Designing a nanobody against a YlxR domain-containing protein

The target, a YlxR domain-containing protein from Peptococcus: MSKKVPVRTCLACGEKFPKRDLMRIVRTPEGDFHLDPSGKMQGRGAYLCKQSTCLANSVLRKRLQASFKTSVDDDQFAHLLEEVSAYVDQQ

The starting binder, a 116-residue nanobody: QVQLVESGGGLVRTGGSLRLSCAASGSTSSKYLFKWYRQAPGLQREWIATIGSSGTVYYASSVEGRFTGSRENEETVYLYLNNLEPEDTAVYYCEVLDLLTGQAYWGQGTQVTVSS

The two are predicted to dock like this:
């Protein structure tokens, strides 16, 4: 096998997608969460697919906390979710 | 639980204007992101605008310059439809995303009909 497409798991739905079809979420050293469209932000990343059902998934906050092994407060979650939602709308 | 009430649709002539409104009820302790969509007969639902919790508005290219979104308060947004054309005829939907829970809610839609 000479070529492989990078695959990652969506943290909301748990299904696998080509990495290029996912949105990367990074936790900064300050503890904030941001969308990383370029893939170049430093830090641990998690991935989210662009489907509306995954963006409006009631378990997303819990999955984010599990993936990054930290609590996620109201302001952190609201800011991330707004950023991600706006990004998807403009694609 | 959030309930959405859309209003302001109607029949208008080409070149006319309408103001749509979307009001979320149920809790004032949450943060809301509002989105506007439309769906013409036989077409897929089209995103047209997003009104962020801070009042920043993002537009689809198809409506930019003609439609203006605004936020009255935490629970109510408007969409001003200007220079309407028959191609703007559609059911206009509001979606609200509760930014604290991740839950999304949809309105029933309001019909906009633009006559020649």
């Amino acid at each position: 096998m000479s070529k492989k497409v990078p695959v990652r798991t969506c943290l909301a739905c748990g299904e696998k997608f080509p990495k290029r079809d996912l949105m990367r979420i990074v936790r900064t050293p300050e503890g904030d969460f941001h969308l990383d469209p370029s893939g170049k932000m430093q830090g641990r990343g998690a991935y989210l697919c662009k489907q509306s059902t995954c963006l409006a998934n009631s378990v997303l906050r819990k999955r984010l906390q599990a993936s990054f092994k930290t609590s996620v407060d109201d302001d952190q979650f609201a800011h991330l979710l707004e950023e991600v939602s706006a990004y998807v709308d403009q694609q | 639980q959030v309930q959405l009430v859309e209003s302001g649709g109607g029949l208008v002539r080409t070149g006319g204007s309408l103001r749509l409104s979307c009001a979320a009820s149920g809790s004032t302790s949450s943060k809301y992101l509002f989105k506007w969509y439309r769906q013409a007969p036989g077409l897929q639902r089209e995103w047209i605008a997003t009104i962020g919790s801070s009042g920043t508005v993002y537009y689809a290219s198809s409506v930019e310059g003609r439609f203006t979104g605004s936020r009255e308060n935490e629970e109510t947004v408007y969409l001003y439809l200007n220079n309407l054309e028959p191609e703007d005829t559609a059911v206009y939907y509001c979606e609200v995303l509760d930014l604290l829970t991740g839950q999304a809610y949809w309105g029933q839609g309001t019909q906009v009909t633009v006559s020649s």

The site was mostly helical. On the target, D74, D75, E82 and D89 supplied negative charge, L55, A56, F77, A78, L81 and A86 offered nonpolar surface, and N57 and S58 lay in a loop. Residues are numbered sequentially along each chain, without an antibody numbering scheme.

Every structure here was computed, and each verdict on binding came from those models rather than from measurement. Each round mutated the template, meaning the best design so far, and only improvements were carried forward.

The first round tested K35->N in the binder's CDR1, where lysine hydrogen-bonded to target S85 and formed a salt bridge with D89. For this variant, the predicted strength of binding shrank sharply. No reliable pose emerged. Asparagine is shorter and uncharged, so it probably could not replace the link to D89.

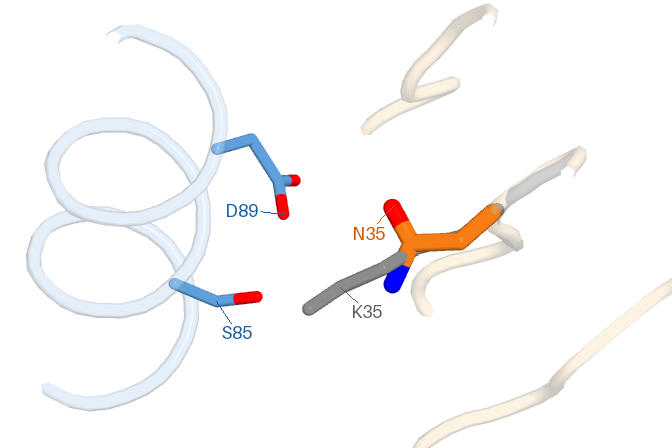
K35->N overlaid on the template's pose near target S85 and D89, with the old side chain gray, the new one orange and target residues blue. Here and below, any dashes link polar atoms that lie close in one sampled model; the text counts only contacts that most of the models share.

Next came L99->R in CDR3, where leucine rested against target A78, L81 and E82. I'd call it a heavy loser for predicted binding. The binder could not be placed with confidence. Despite the acid nearby, a long, charged side chain seemed ill suited to this largely nonpolar patch.

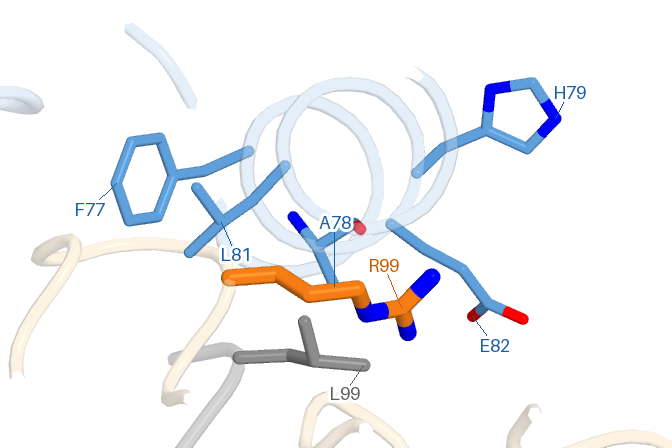
L99->R overlaid on the template's pose near target A78, L81 and E82.

K35->L put a hydrophobic residue in place of the lysine that engaged target S85 and D89. It left the nanobody a much weaker binder in the prediction, with no dependable pose. Like asparagine, leucine lacks a positive charge and lysine's reach, suggesting that those properties mattered.

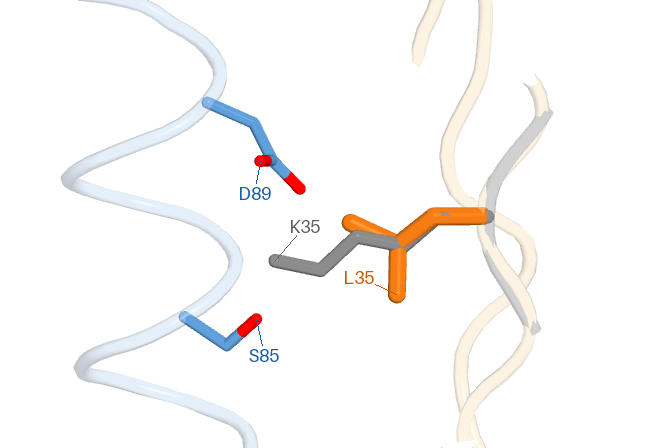
K35->L overlaid on the template's pose near target S85 and D89.

K35->L + L99->R + Q103->N combined two earlier mutations with a change to a CDR3 glutamine that grazed target S58. These substitutions greatly reduced predicted affinity, and the pose was uncertain. The first two had each been damaging alone, so little could be learned about Q103->N.

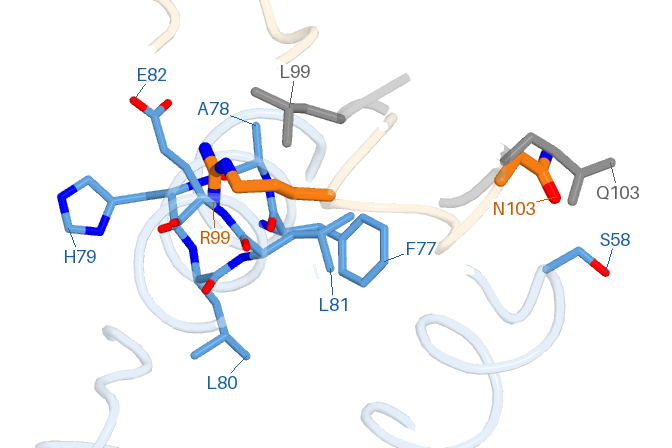
L99->R and Q103->N overlaid on the template's pose near target S58, A78, L81 and E82.

In L33->F + G52->S + D98->N, the CDR1 leucine had leaned on target E82, while the CDR2 glycine and CDR3 aspartate only brushed E82 and L81, respectively. Swapping these in was expected to leave a far weaker binder. No convincing complex formed. Added bulk beside E82 was one possible cause, but no mutation was isolated.

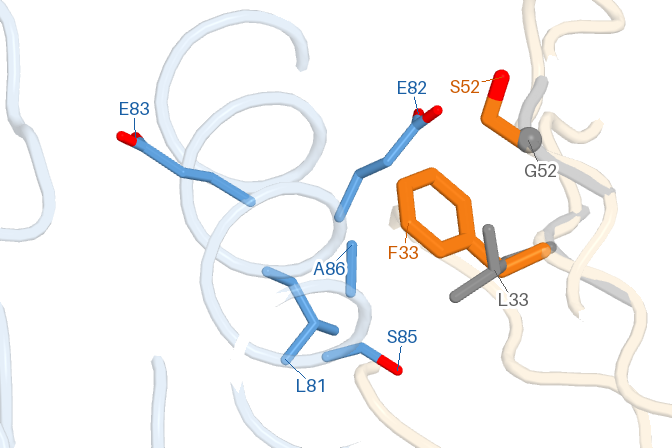
L33->F and G52->S overlaid on the template's pose near target L81, E82 and S85.

L33->N + L99->I + L100->F replaced three binder leucines. L33 had touched target E82, L99 had covered A78, L81 and E82, and L100 had met D74 while making a backbone hydrogen bond to R61. Modelled binding strength fell steeply, and the pose was unresolved. Reshaping three contacts at once may have spoiled the fit.

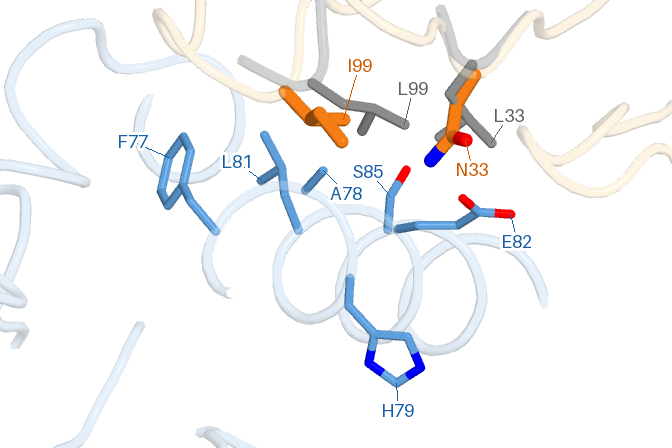
L99->I and L33->N overlaid on the template's pose near target A78, L81 and E82.

Y58->E + L97->A + L99->I altered a CDR2 tyrosine lying against target A86 and Q90, along with two CDR3 leucines that shared L81. I'd call the set a major loser for computed binding. No trustworthy pose remained. Glutamate may have been repelled by target D89, and alanine offered less surface for packing.

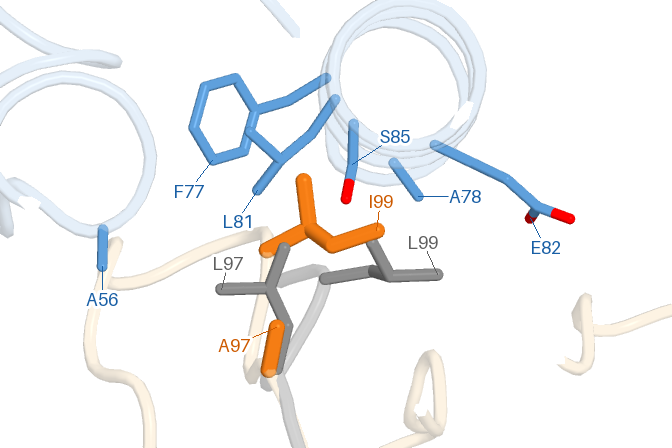
L99->I and L97->A overlaid on the template's pose near target A78, L81 and E82.

D98->A + L99->I + L100->V changed a CDR3 stretch that grazed target L81 through D98, covered A78, L81 and E82 through L99, and reached R61 and D74 through L100. It left a weaker predicted binder. The pose shifted: A98 had no steady contact, I99 kept only A78, and V100 lost the bond to R61 and just skimmed D74. New contacts from binder Y58 to E82 and Y59 to Q90 apparently did not make up for the loosened loop.

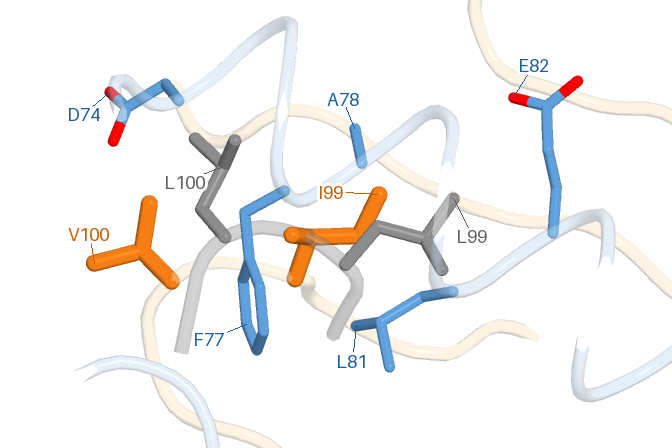
L99->I and L100->V near target D74, A78, L81 and E82.

T50->V + L99->F + T101->D involved a CDR2 threonine hydrogen-bonded to target D89, the leucine over A78, L81 and E82, and a CDR3 threonine at the fringe of S58. The substitutions cut predicted affinity drastically, leaving no credible pose. Valine lacks threonine's hydroxyl, and phenylalanine may have been too bulky, though their effects could not be separated.

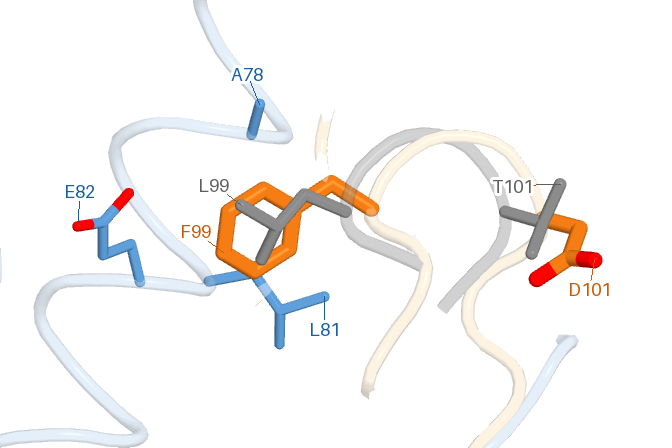
L99->F and T101->D overlaid on the template's pose near target A78, L81 and E82.

Y58->L + L97->E + L99->F again changed the tyrosine on target A86 and Q90 and both leucines on L81. Swapping these in was predicted to give a much weaker binder. The model found no secure placement. A carboxylate against nonpolar L81 was a plausible liability, among several.

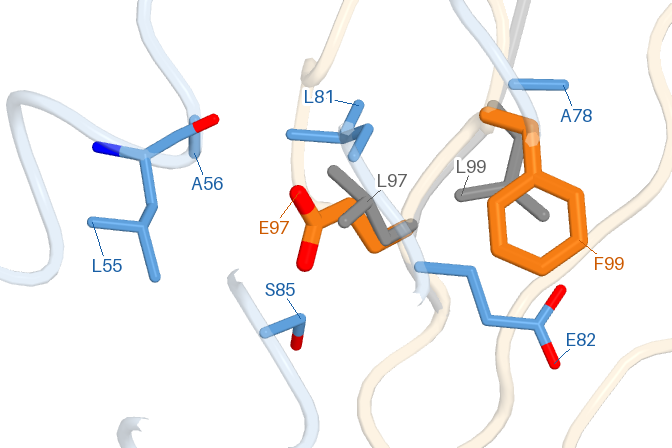
L99->F and L97->E overlaid on the template's pose near target A56, A78 and L81.

K31->R + L33->F + G102->W enlarged a CDR1 lysine salt-bridged to target D75, the leucine on E82, and a CDR3 glycine lightly touching L55, A56, N57, F77 and L81. For this variant, predicted binding strength shrank. With no reliable pose to inspect, crowding was only a guess.

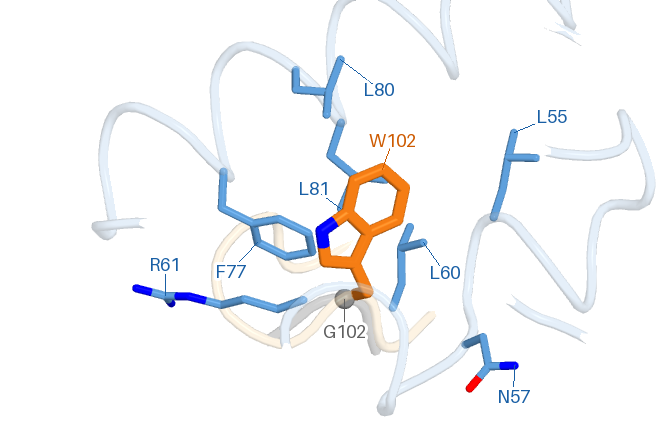
G102->W overlaid on the template's pose near target L55, N57, F77 and L81.

G102->S changed only that glycine, with its faint contacts around target N57 and F77. I'd call it a big winner for predicted binding. Serine hydrogen-bonded to the backbone of N57, added a backbone-to-backbone bond with the same residue, and nestled against F77. A small polar side chain seemingly turned loose proximity into an anchor. This variant became the template.

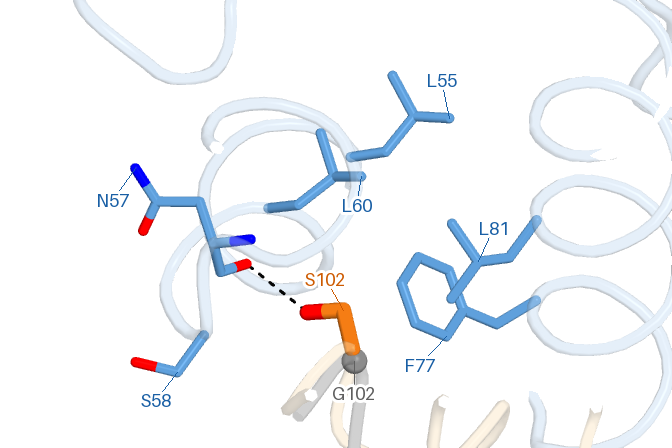
G102->S near target L55, N57, F77 and L81.

G52->D + S53->R + S102->Y changed the glycine beside target E82, a CDR2 serine hydrogen-bonded to E82, and the new serine on N57 and F77. It left an about equally good binder in the prediction. R53 kept a backbone bond to E82 and gained a salt bridge with D75, but D52 put like charge near E82. Y102 traded the N57 bonds for packing on L55, A56, L81 and S85, while binder L33 and L97 lost contacts. Gains and losses probably cancelled, and the template stayed.

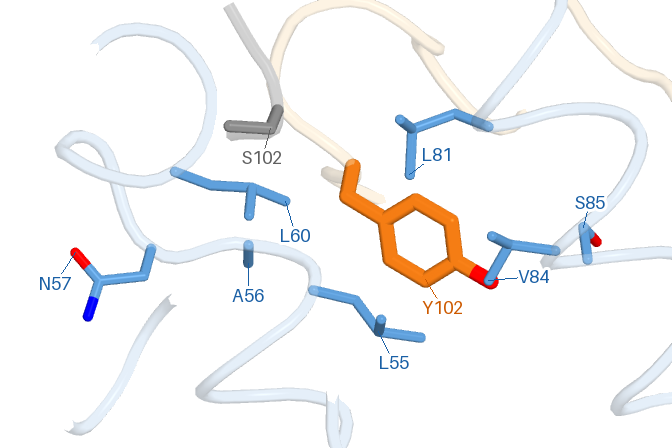
S102->Y near target L55, A56, L81 and S85.

L99->I was then tested alone, replacing the leucine over target A78, L81 and E82 with its isomer. The substitution reduced predicted affinity. Isoleucine kept A78 and L81 and gained a backbone bond to N57, but lost E82. Binder W47 and Y58 picked up contacts, while the hydrogen bonds from T50 to target D89 and from S53 to E82 disappeared. Branching closer to the backbone may have unsettled the wider interface.

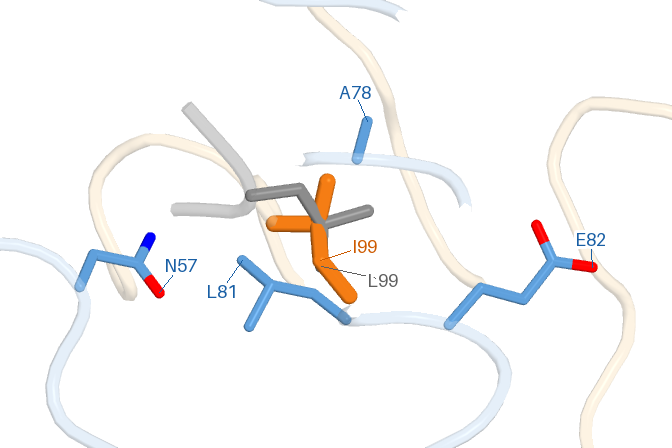
L99->I near target N57, A78, L81 and E82.

L33->Y + G52->D + L99->V changed three binder residues that bordered target E82, with L99 also covering A78 and L81. Swapping these in was expected to leave a far weaker binder. No pose could be trusted. Valine shares isoleucine's early branching, and aspartate may again have opposed E82, but the blame could not be divided.

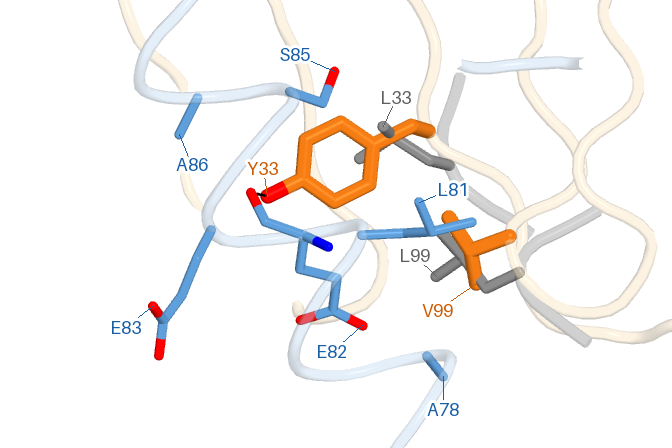
L99->V and L33->Y near target A78, L81, E82 and S85.

L33->M + G52->T + Y58->R replaced the leucine and glycine beside target E82 and the tyrosine on A86 and Q90. Predicted binding strength grew. M33 settled on S85, and T52 still only grazed E82. R58 kept A86, hydrogen-bonded to S85 and formed a salt bridge with D89. Some contacts went, including binder L97's with L81 and the backbone-to-backbone bond of S102. The new charge pair was a plausible source of the gain, although untested alone. All three mutations entered the template.

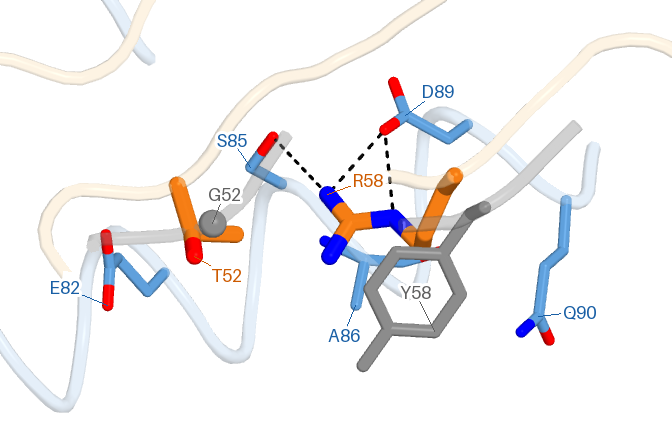
Y58->R and G52->T near target E82, S85, A86 and D89.

T52->R + R58->H + A104->W changed the threonine skimming target E82, the arginine engaging S85, A86 and D89, and a CDR3 alanine just touching A56. I'd call it a severe loser for modelled binding. R52 packed against E82 and W104 against A56, but H58 merely brushed Q90, and binder L100 and S102 lost their hydrogen bonds to R61 and N57. Extra packing apparently could not offset the missing polar links.

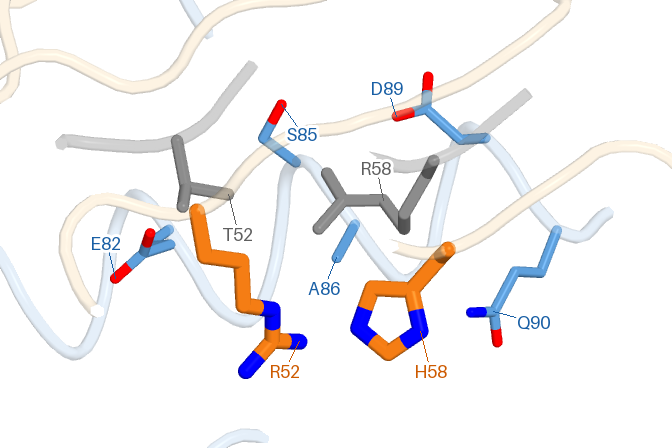
R58->H and T52->R near target E82, S85, D89 and Q90.

L99->K put a flexible, positive side chain where leucine covered target A78, L81 and E82. It left a much weaker predicted binder, without a dependable pose. As with arginine, charge seemed a poor substitute for leucine's snug nonpolar fit.

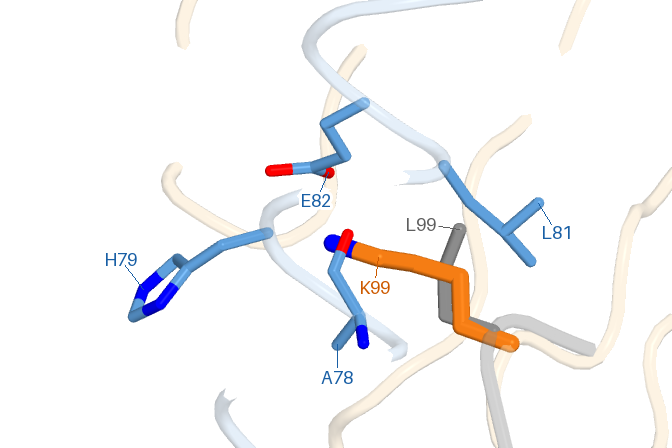
L99->K overlaid on the template's pose near target A78, L81 and E82.

The best design overall carried L33->M + G52->T + Y58->R + G102->S. It was predicted to bind far better than the starting nanobody, with a confidently modelled interface.

Its sequence: QVQLVESGGGLVRTGGSLRLSCAASGSTSSKYMFKWYRQAPGLQREWIATITSSGTVRYASSVEGRFTGSRENEETVYLYLNNLEPEDTAVYYCEVLDLLTSQAYWGQGTQVTVSS

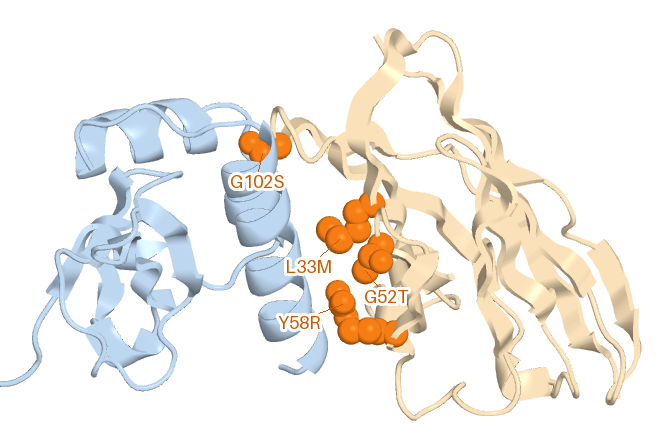
The final complex, with the target pale blue, the binder pale orange and side chains that differ from the start as orange spheres.

The predictions favored long, positive side chains facing target S85 and D89, supplied by binder K35 and R58, with the hydroxyl of T50 and packing from framework W47 also meeting D89. They favored leucine at binder position 99, over target A78, L81 and E82, and a small hydrogen-bonding serine at 102, beside N57 and F77. Supporting contacts, never tested singly, joined binder K31 to target D75, M33 to S85, S53 to E82, L97 to L55 and A56, and L100 to R61 and D74.

The clearest things to avoid were removing the lysine at 35 and replacing the leucine at 99, where even isoleucine lowered predicted affinity. More tentatively, because they appeared only in combinations, the predictions disfavored aromatic residues at binder position 33 and acidic residues facing target E82, D89 or L81.